Mutations in a helical minibinder against ScpB

The target was the SMC-Scp complex subunit ScpB from Acetilactobacillus jinshanensis.

Target sequence: MREDSLVITKCARVEGLLYVTGDTGLTVNQLVSVTSLSKNRIELSLKKLNQRFSNDDDCPFQLLNIHGRYQLITKKALNVDIQRYFKNTHTSILTSAALETLTIIAYNQPVTRIEVDDIRGVNSSVTIEKLLRQKLIKKAGRKKTLGNPIMFKTTDEFLNLFGLKNIKQLPKIKK

Starting binder sequence: SLSEAVKEILEEGQKELKKAQEKLDELIKRANSDDEDSAVDWRSIFKVNKRIEELNKKIFKKAQEKIEEKMN

Structure prediction before any mutation:
Amino acid sequence: MREDSLVITKCARVEGLLYVTGDTGLTVNQLVSVTSLSKNRIELSLKKLNQRFSNDDDCPFQLLNIHGRYQLITKKALNVDIQRYFKNTHTSILTSAALETLTIIAYNQPVTRIEVDDIRGVNSSVTIEKLLRQKLIKKAGRKKTLGNPIMFKTTDEFLNLFGLKNIKQLPKIKK
Amino acid sequence: SLSEAVKEILEEGQKELKKAQEKLDELIKRANSDDEDSAVDWRSIFKVNKRIEELNKKIFKKAQEKIEEKMN
Repeated sequence: MREDSLVITKCARVEGLLYVTGDTGLTVNQLVSVTSLSKNRIELSLKKLNQRFSNDDDCPFQLLNIHGRYQLITKKALNVDIQRYFKNTHTSILTSAALETLTIIAYNQPVTRIEVDDIRGVNSSVTIEKLLRQKLIKKAGRKKTLGNPIMFKTTDEFLNLFGLKNIKQLPKIKK
Repeated sequence: SLSEAVKEILEEGQKELKKAQEKLDELIKRANSDDEDSAVDWRSIFKVNKRIEELNKKIFKKAQEKIEEKMN
């Protein structure tokens, strides 16, 4: 009678499995095991997928093969768009230097750059400027000492990033 | 001193953070490469970024807990 209980092609089955497995990918042998298709059939399907992806400018995907493991990934032509999304969505990525500086500010606020530098043992001006641009800290007036240096404190965005409901969830540091 | 306690906790966590940041930098460099063999899945980049965010939260929580213990 029929094998139309599967209303999609063998290529579509392989593509769907590569989609579901994400950045893990699948080997030919794993595809054989899951689909019960022959190795030759799987290899043909992968070749057809690669040809279709390459020949169709409306298709955003390509196949990546790393040592026999296949992944469904985006074409390089999309990198500009993806990088812009990543920058806009994940601009709060913190280096270890930024986390160190931010933690010191959170526990000593309001605090000057020099006071942060004393605790860190290195110059923090670049890191503080980065934290200001990321809106994780803000200016908190000027200290009444020689030079009237700017003081810094944490923001609501800092609370959100670290899952704090309010600054009172940080223990107070006695001076 | 309390500043020394915070610094020690940060030093314990920085090794793992540094490795994750190095991996993120490497993946982004590969994504921008013209070499076809260096293509990268952006989902891997987003995963490493999320791991860095979770590590930051974990380290900060450990510092907070340590400070609360010393104050009690």

Nothing was measured experimentally, and all structures and binding effects are computational predictions.

Introducing A31F, K47L and N49K into the binder decreased its predicted affinity for the target. At the end of the first helix, F31 added packing against target N79, I82 and Q83. In the second helix, however, L47 gave up the lysine's salt bridge to target D23, and K49 lost the asparagine's hydrogen bond to target H90 and only grazed F86. These losses may have outweighed the added packing. The starting design remained the parent sequence.

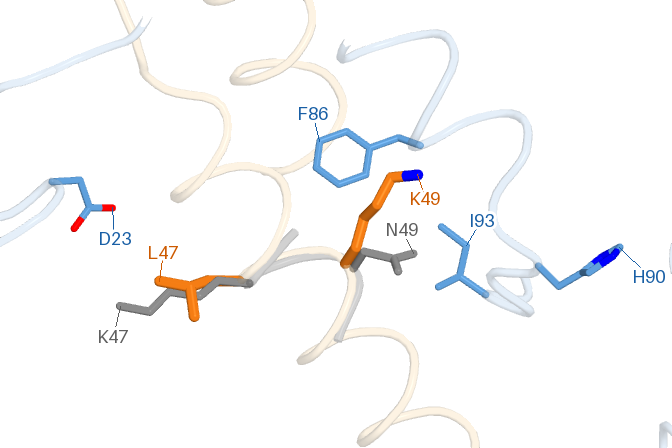
Binder mutations N49K and K47L near target D23, F86, H90 and I93, with old side chains gray, new ones orange and target residues blue. Dashes in these pictures mark polar contacts in a single prediction; the description keeps to bonds found in a majority of the models.

The mutant I45S was computed to be strongly destabilizing for binding. I45, in the binder's second helix, had rested against the ring of target F86, and with serine there the complex could no longer be modelled reliably. A small hydroxyl side chain covers an aromatic surface poorly, so this hydrophobic contact was probably central to the interface.

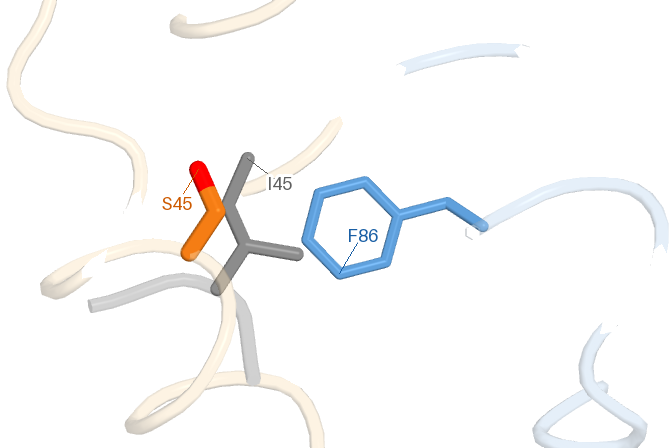
Binder mutation I45S beside target F86.

With Q21E and R43H introduced, the result was a predicted decline in binding. In the binder's first helix, Q21 had only brushed target I93, whereas E21 lay against T95 and hydrogen-bonded to the backbone of S96. H43 touched target D23 but lost the arginine's contact with G22 and its hydrogen bond to the L72 backbone. The shorter reach of histidine or the new charge at position 21 could have been responsible.

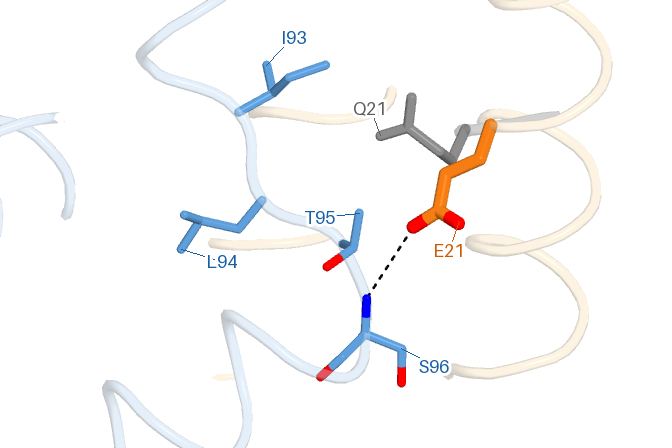
Binder mutation Q21E with target I93, L94, T95 and S96.

Judged by the predictions, D34I with I67F made little difference to binding. Binder loop position 34 hardly reached target K76 with either side chain. In the second helix, F67 kept the isoleucine's contact with target Y107 and extended to P171 and I173, while binder Q64 lost its packing with P171. The larger ring may simply have exchanged one contact for another, and the parent sequence was retained.

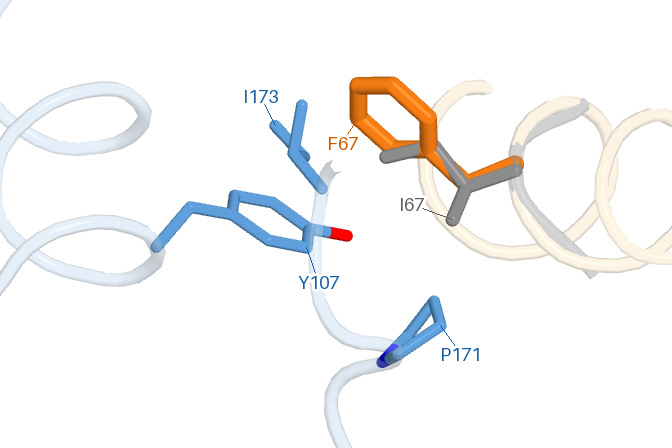
Binder mutation I67F with target Y107, P171 and I173.

Introducing Q21I alone increased the binder's predicted affinity. Where glutamine had scarcely met target I93, isoleucine settled against T95, and farther along the first helix L2 and S3 gained contacts with target I104 and I119. The earlier glutamate had also reached T95, but a nonpolar side chain presumably cost less to withdraw from water. This mutant became the parent sequence.

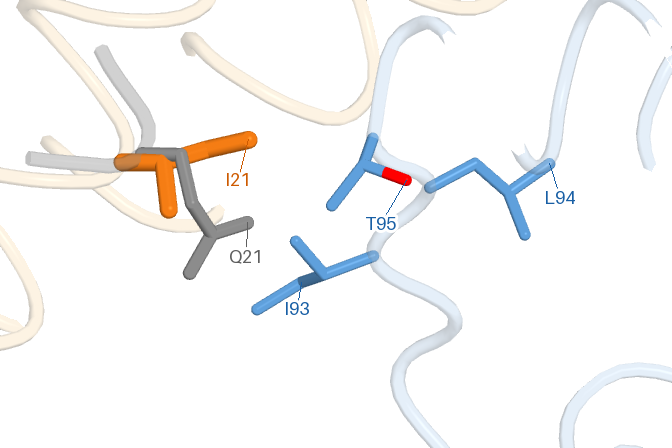
Binder mutation Q21I with target I93, L94 and T95.

The combination of S3Q and K47H was predicted to be strongly destabilizing for binding. Near the binder's N terminus, Q3 still touched target I119 but lacked the serine's hydrogen bond to its backbone. H47, shorter than lysine and mostly uncharged, lost the salt bridge to target D23. Both mutants that removed K47 had fared worse, suggesting a role for its charge, although neither tested it alone.

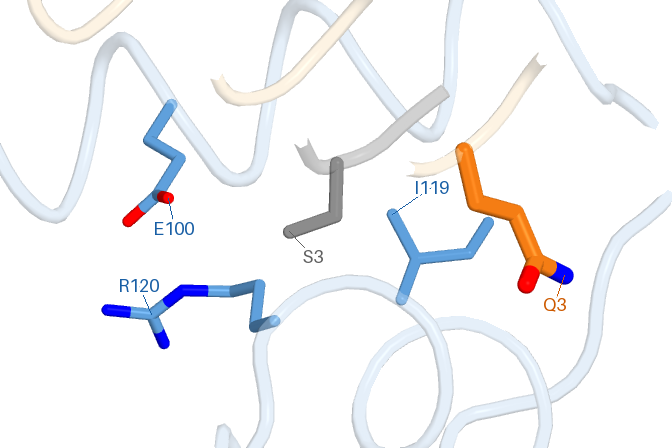
Binder mutation S3Q with target E100, I119 and R120.

Introducing D41I brought a steep decline in predicted binding. D41, in the loop just before the binder's second helix, had lain against target D23 and I73, while isoleucine found no lasting contact. Aspartate often caps the start of a helix, which isoleucine cannot do, so the mutation may have unsettled the local structure as well.

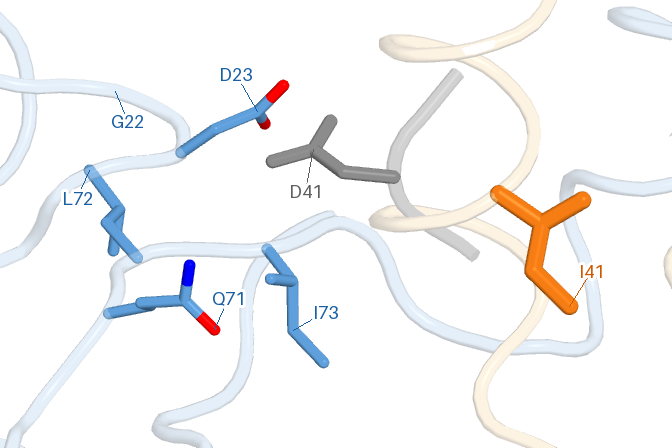
Binder mutation D41I with target G22, D23, Q71, L72 and I73.

On the computed evidence, I59K was a large loss for binding. I59, in the binder's second helix, had made a hydrophobic contact with target L99. Lysine held no stable contact, and binder L2, I21 and I52 also lost packing against the target. A charged group was probably a poor match for this nonpolar surface.

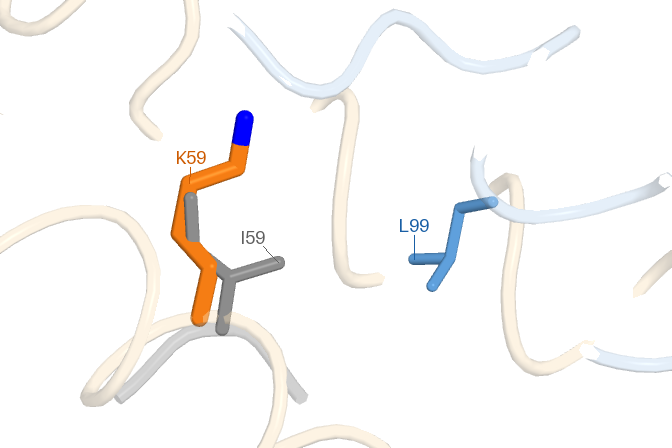
Binder mutation I59K beside target L99.

Introducing K7N, R43Y and F60V into the binder sharply decreased its predicted affinity. K7 had lain against target E100 and hydrogen-bonded to the R120 backbone, R43 had bonded to the L72 backbone, and F60 had nestled among target F158, F162 and L170. The mutant yielded no dependable binding geometry. Valine may have been too short for that hydrophobic cluster, but with several anchors altered, no single mutation could be blamed.

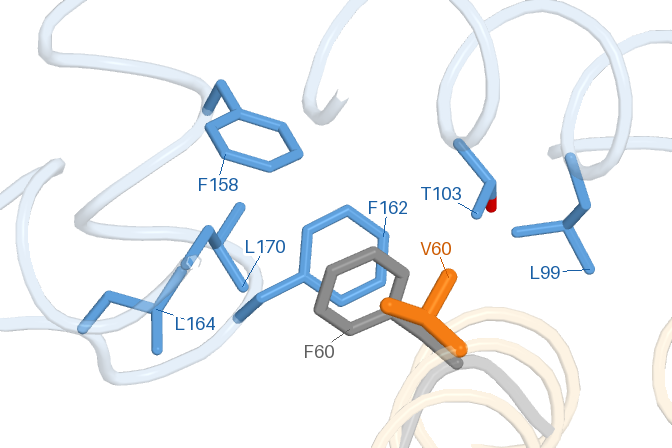
Binder mutation F60V, overlaid on the parent's pose, with target L99, T103, F158, F162, L164 and L170.

The mutant K7E was destabilizing for binding in the calculations. It replaced the first-helix lysine with a carboxylate close to that of target E100 and removed the hydrogen bond to the R120 backbone. Binder L2 and V6 lost contacts too, consistent with like charges pushing this end of the helix away. The parent sequence still carried only Q21I.

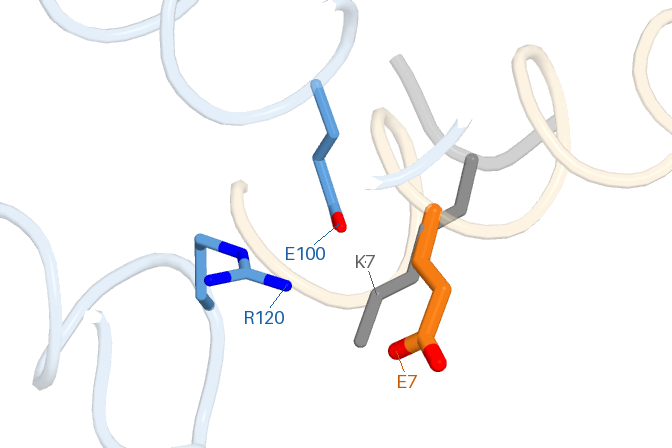
Binder mutation K7E with target E100 and R120.

With K57R and F60L introduced, the result was a predicted improvement in binding. In the binder's second helix, K57 had touched target L161, whereas R57 hydrogen-bonded to the F162 backbone and lay along F162 and L164. L60 kept F162 but exchanged F158 and L170 for T103 and Y107. The whole binder shifted, with L2 and S3 moving from target I104 and I119 to E100. Leucine, longer than the valine tried earlier, may have suited this new seating, though the gain could not be divided between the mutations. Both entered the parent sequence.

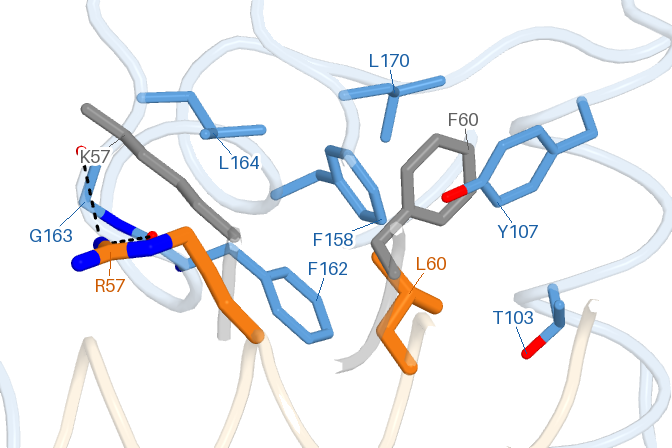
Binder mutations F60L and K57R with target T103, Y107, F158, F162, G163, L164 and L170.

By prediction, D35G with A63E was neither a gain nor a loss for binding. In the binder's loop, G35 lost the backbone hydrogen bond to target K76. In the second helix, E63 preserved the alanine's contacts with target L99 and T103 but brought a negative charge near E100. Binder K70 formed a salt bridge with E100, perhaps offsetting the repulsion. Neither mutation was kept.

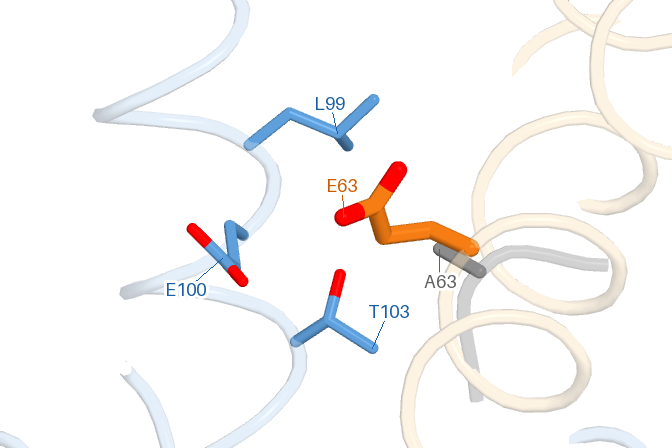
Binder mutation A63E with target L99, E100 and T103.

Introducing S3Y, W42Q and Q64N greatly decreased the binder's predicted affinity. Y3 touched target S96 but lost the serine's hydrogen bonds to E100, and N64 no longer reached target I173. At the start of the second helix, Q42 retained the tryptophan's hydrogen bond to target N79 and its contact with I82, yet left Q83 and F86. Losing the broad indole surface was a plausible cause, though it was not tested separately.

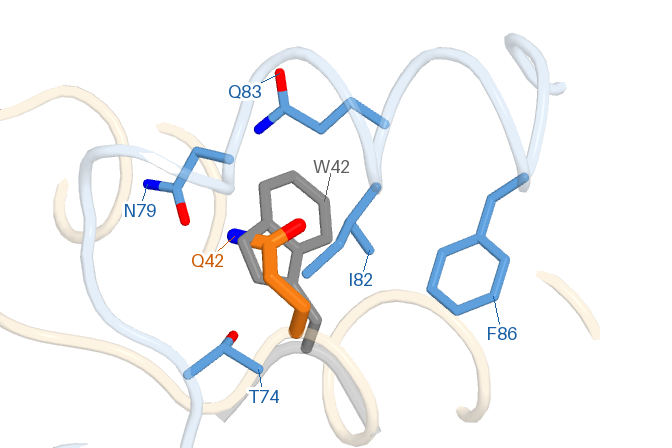
Binder mutation W42Q with target T74, N79, I82, Q83 and F86.

The mutant combining V6I, A39G and Q64A was computed to be stabilizing for binding. In the first helix, I6 met target S96, L99 and E100 as valine had, and loop position 39 remained marginal to the interface. A64 kept target Y107 and I173 while releasing T103. Binder E68 gained a contact with target K175, and S3 lost its hydrogen bonds to E100. These contacts did not clearly explain the gain, although the extra bulk of isoleucine or the helical preference of alanine may have helped. All three mutations joined the parent sequence.

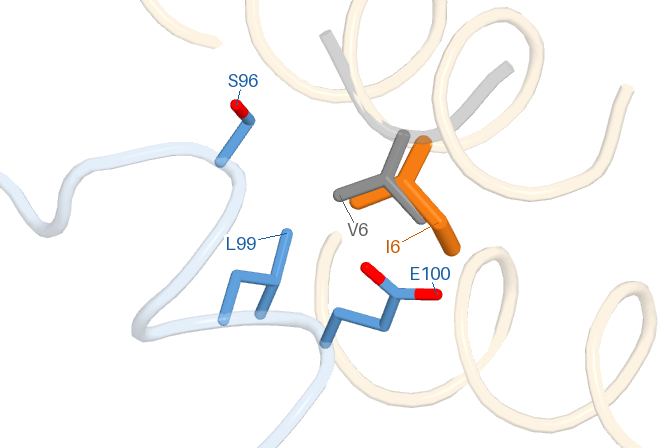
Binder mutation V6I with target S96, L99 and E100.

Introducing L2F, N49S and A63V led to a decline in predicted binding. F2 touched target E100 as leucine had, while S49 kept F86 but lost T89. V63 retained target L99 and T103, yet binder I6 and L10 both parted from L99. Since glutamate had been tolerated at position 63, size alone was an unlikely explanation; the branching of valine close to the backbone may have crowded the site.

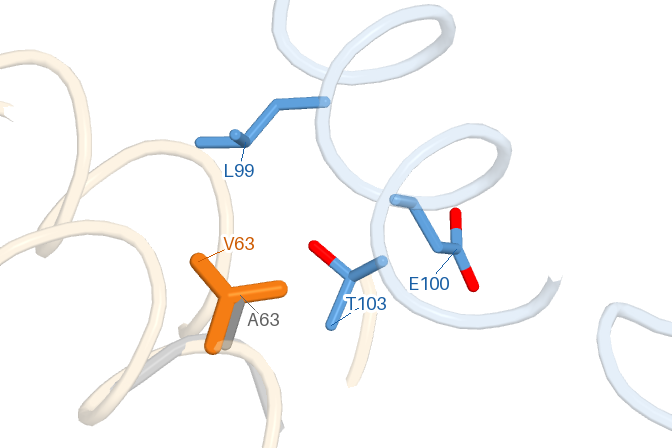
Binder mutation A63V with target L99, E100 and T103.

As modelled, L24F, N49H and E53Q together had little effect on binding. In the first helix, F24 lay against target F86 and T91, which leucine had only skimmed. In the second, H49 kept the asparagine's contacts with target F86 and T89, and Q53 added hydrogen bonds to N160 while staying against F162 and G163. Binder S33 lost its backbone bond to target K76. The added contacts brought no evident net benefit, and the parent sequence stood.

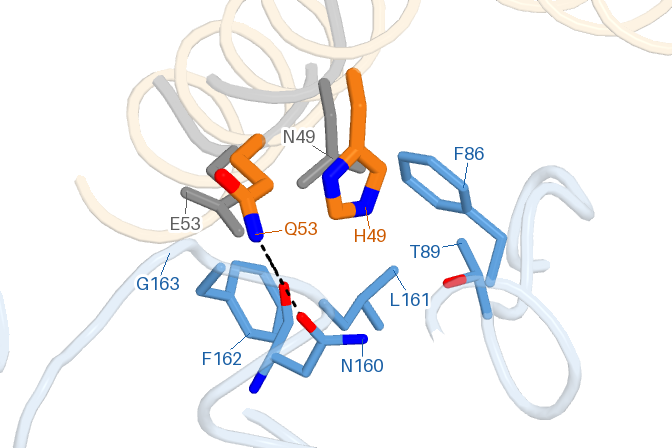
Binder mutations E53Q and N49H with target F86, T89 and N160 through G163.

Introducing N49H and E53Q without L24F left the binder's predicted affinity essentially unchanged. Q53 again hydrogen-bonded to the backbone of target N160, while H49 kept F86 but lost T89. A new hydrogen bond often just replaces one made to water, which may explain the neutral result. These mutations were not carried forward.

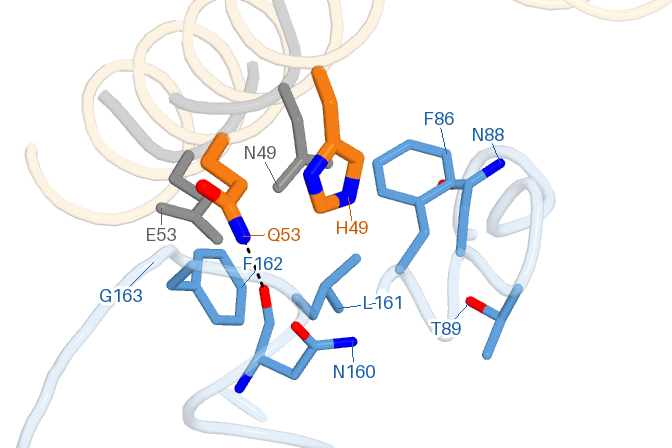
Binder mutations E53Q and N49H with target F86, N88, T89 and N160 through G163.

The best design overall therefore carried V6I, Q21I, A39G, K57R, F60L and Q64A. It was predicted to bind far better than the starting design, with a confidently modelled interface.

Final binder sequence: SLSEAIKEILEEGQKELKKAIEKLDELIKRANSDDEDSGVDWRSIFKVNKRIEELNRKILKKAAEKIEEKMN

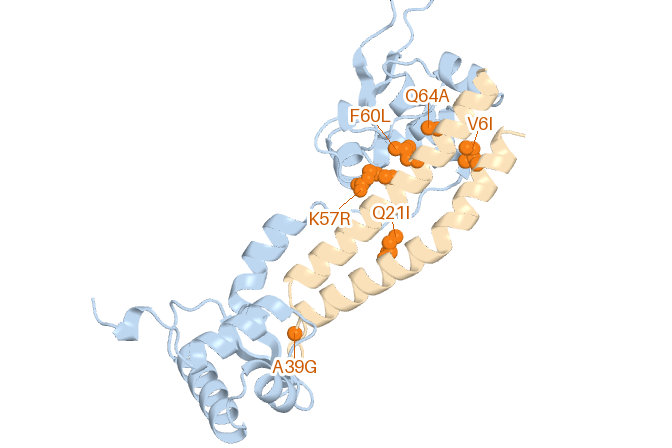
The final complex, with the target pale blue, the binder pale orange and side chains that differ from the start shown as orange spheres.

The predictions favored hydrophobic coverage of two regions of the target. Around target I82, Y85 and F86, the binder presented aromatic W42 and F46 alongside aliphatic I45. Over target L99, T103, Y107 and F162, it used aliphatic I6, L10, I59 and L60, with alanines at 63 and 64. Between these regions, isoleucine was preferred to glutamine at binder position 21, which finally lay against target T91 and I93. Polar contacts completed the interface, with binder D41 and S44 at target D23, the binder's backbone at K76 and N79, and N56 and R57 bonding to the backbone of target L161 and F162.

The clearest things to avoid, each predicted to be harmful on its own, were a small polar residue at binder position 45, a positive charge at 59, a hydrophobic replacement for D41, and an acid at 7 facing target E100. Replacing W42, R43 or K47 was disfavored only in combination with other mutations. Extra bulk at 24 or 67 and extra hydrogen bonds from 53 brought no predicted advantage in the mutants that carried them.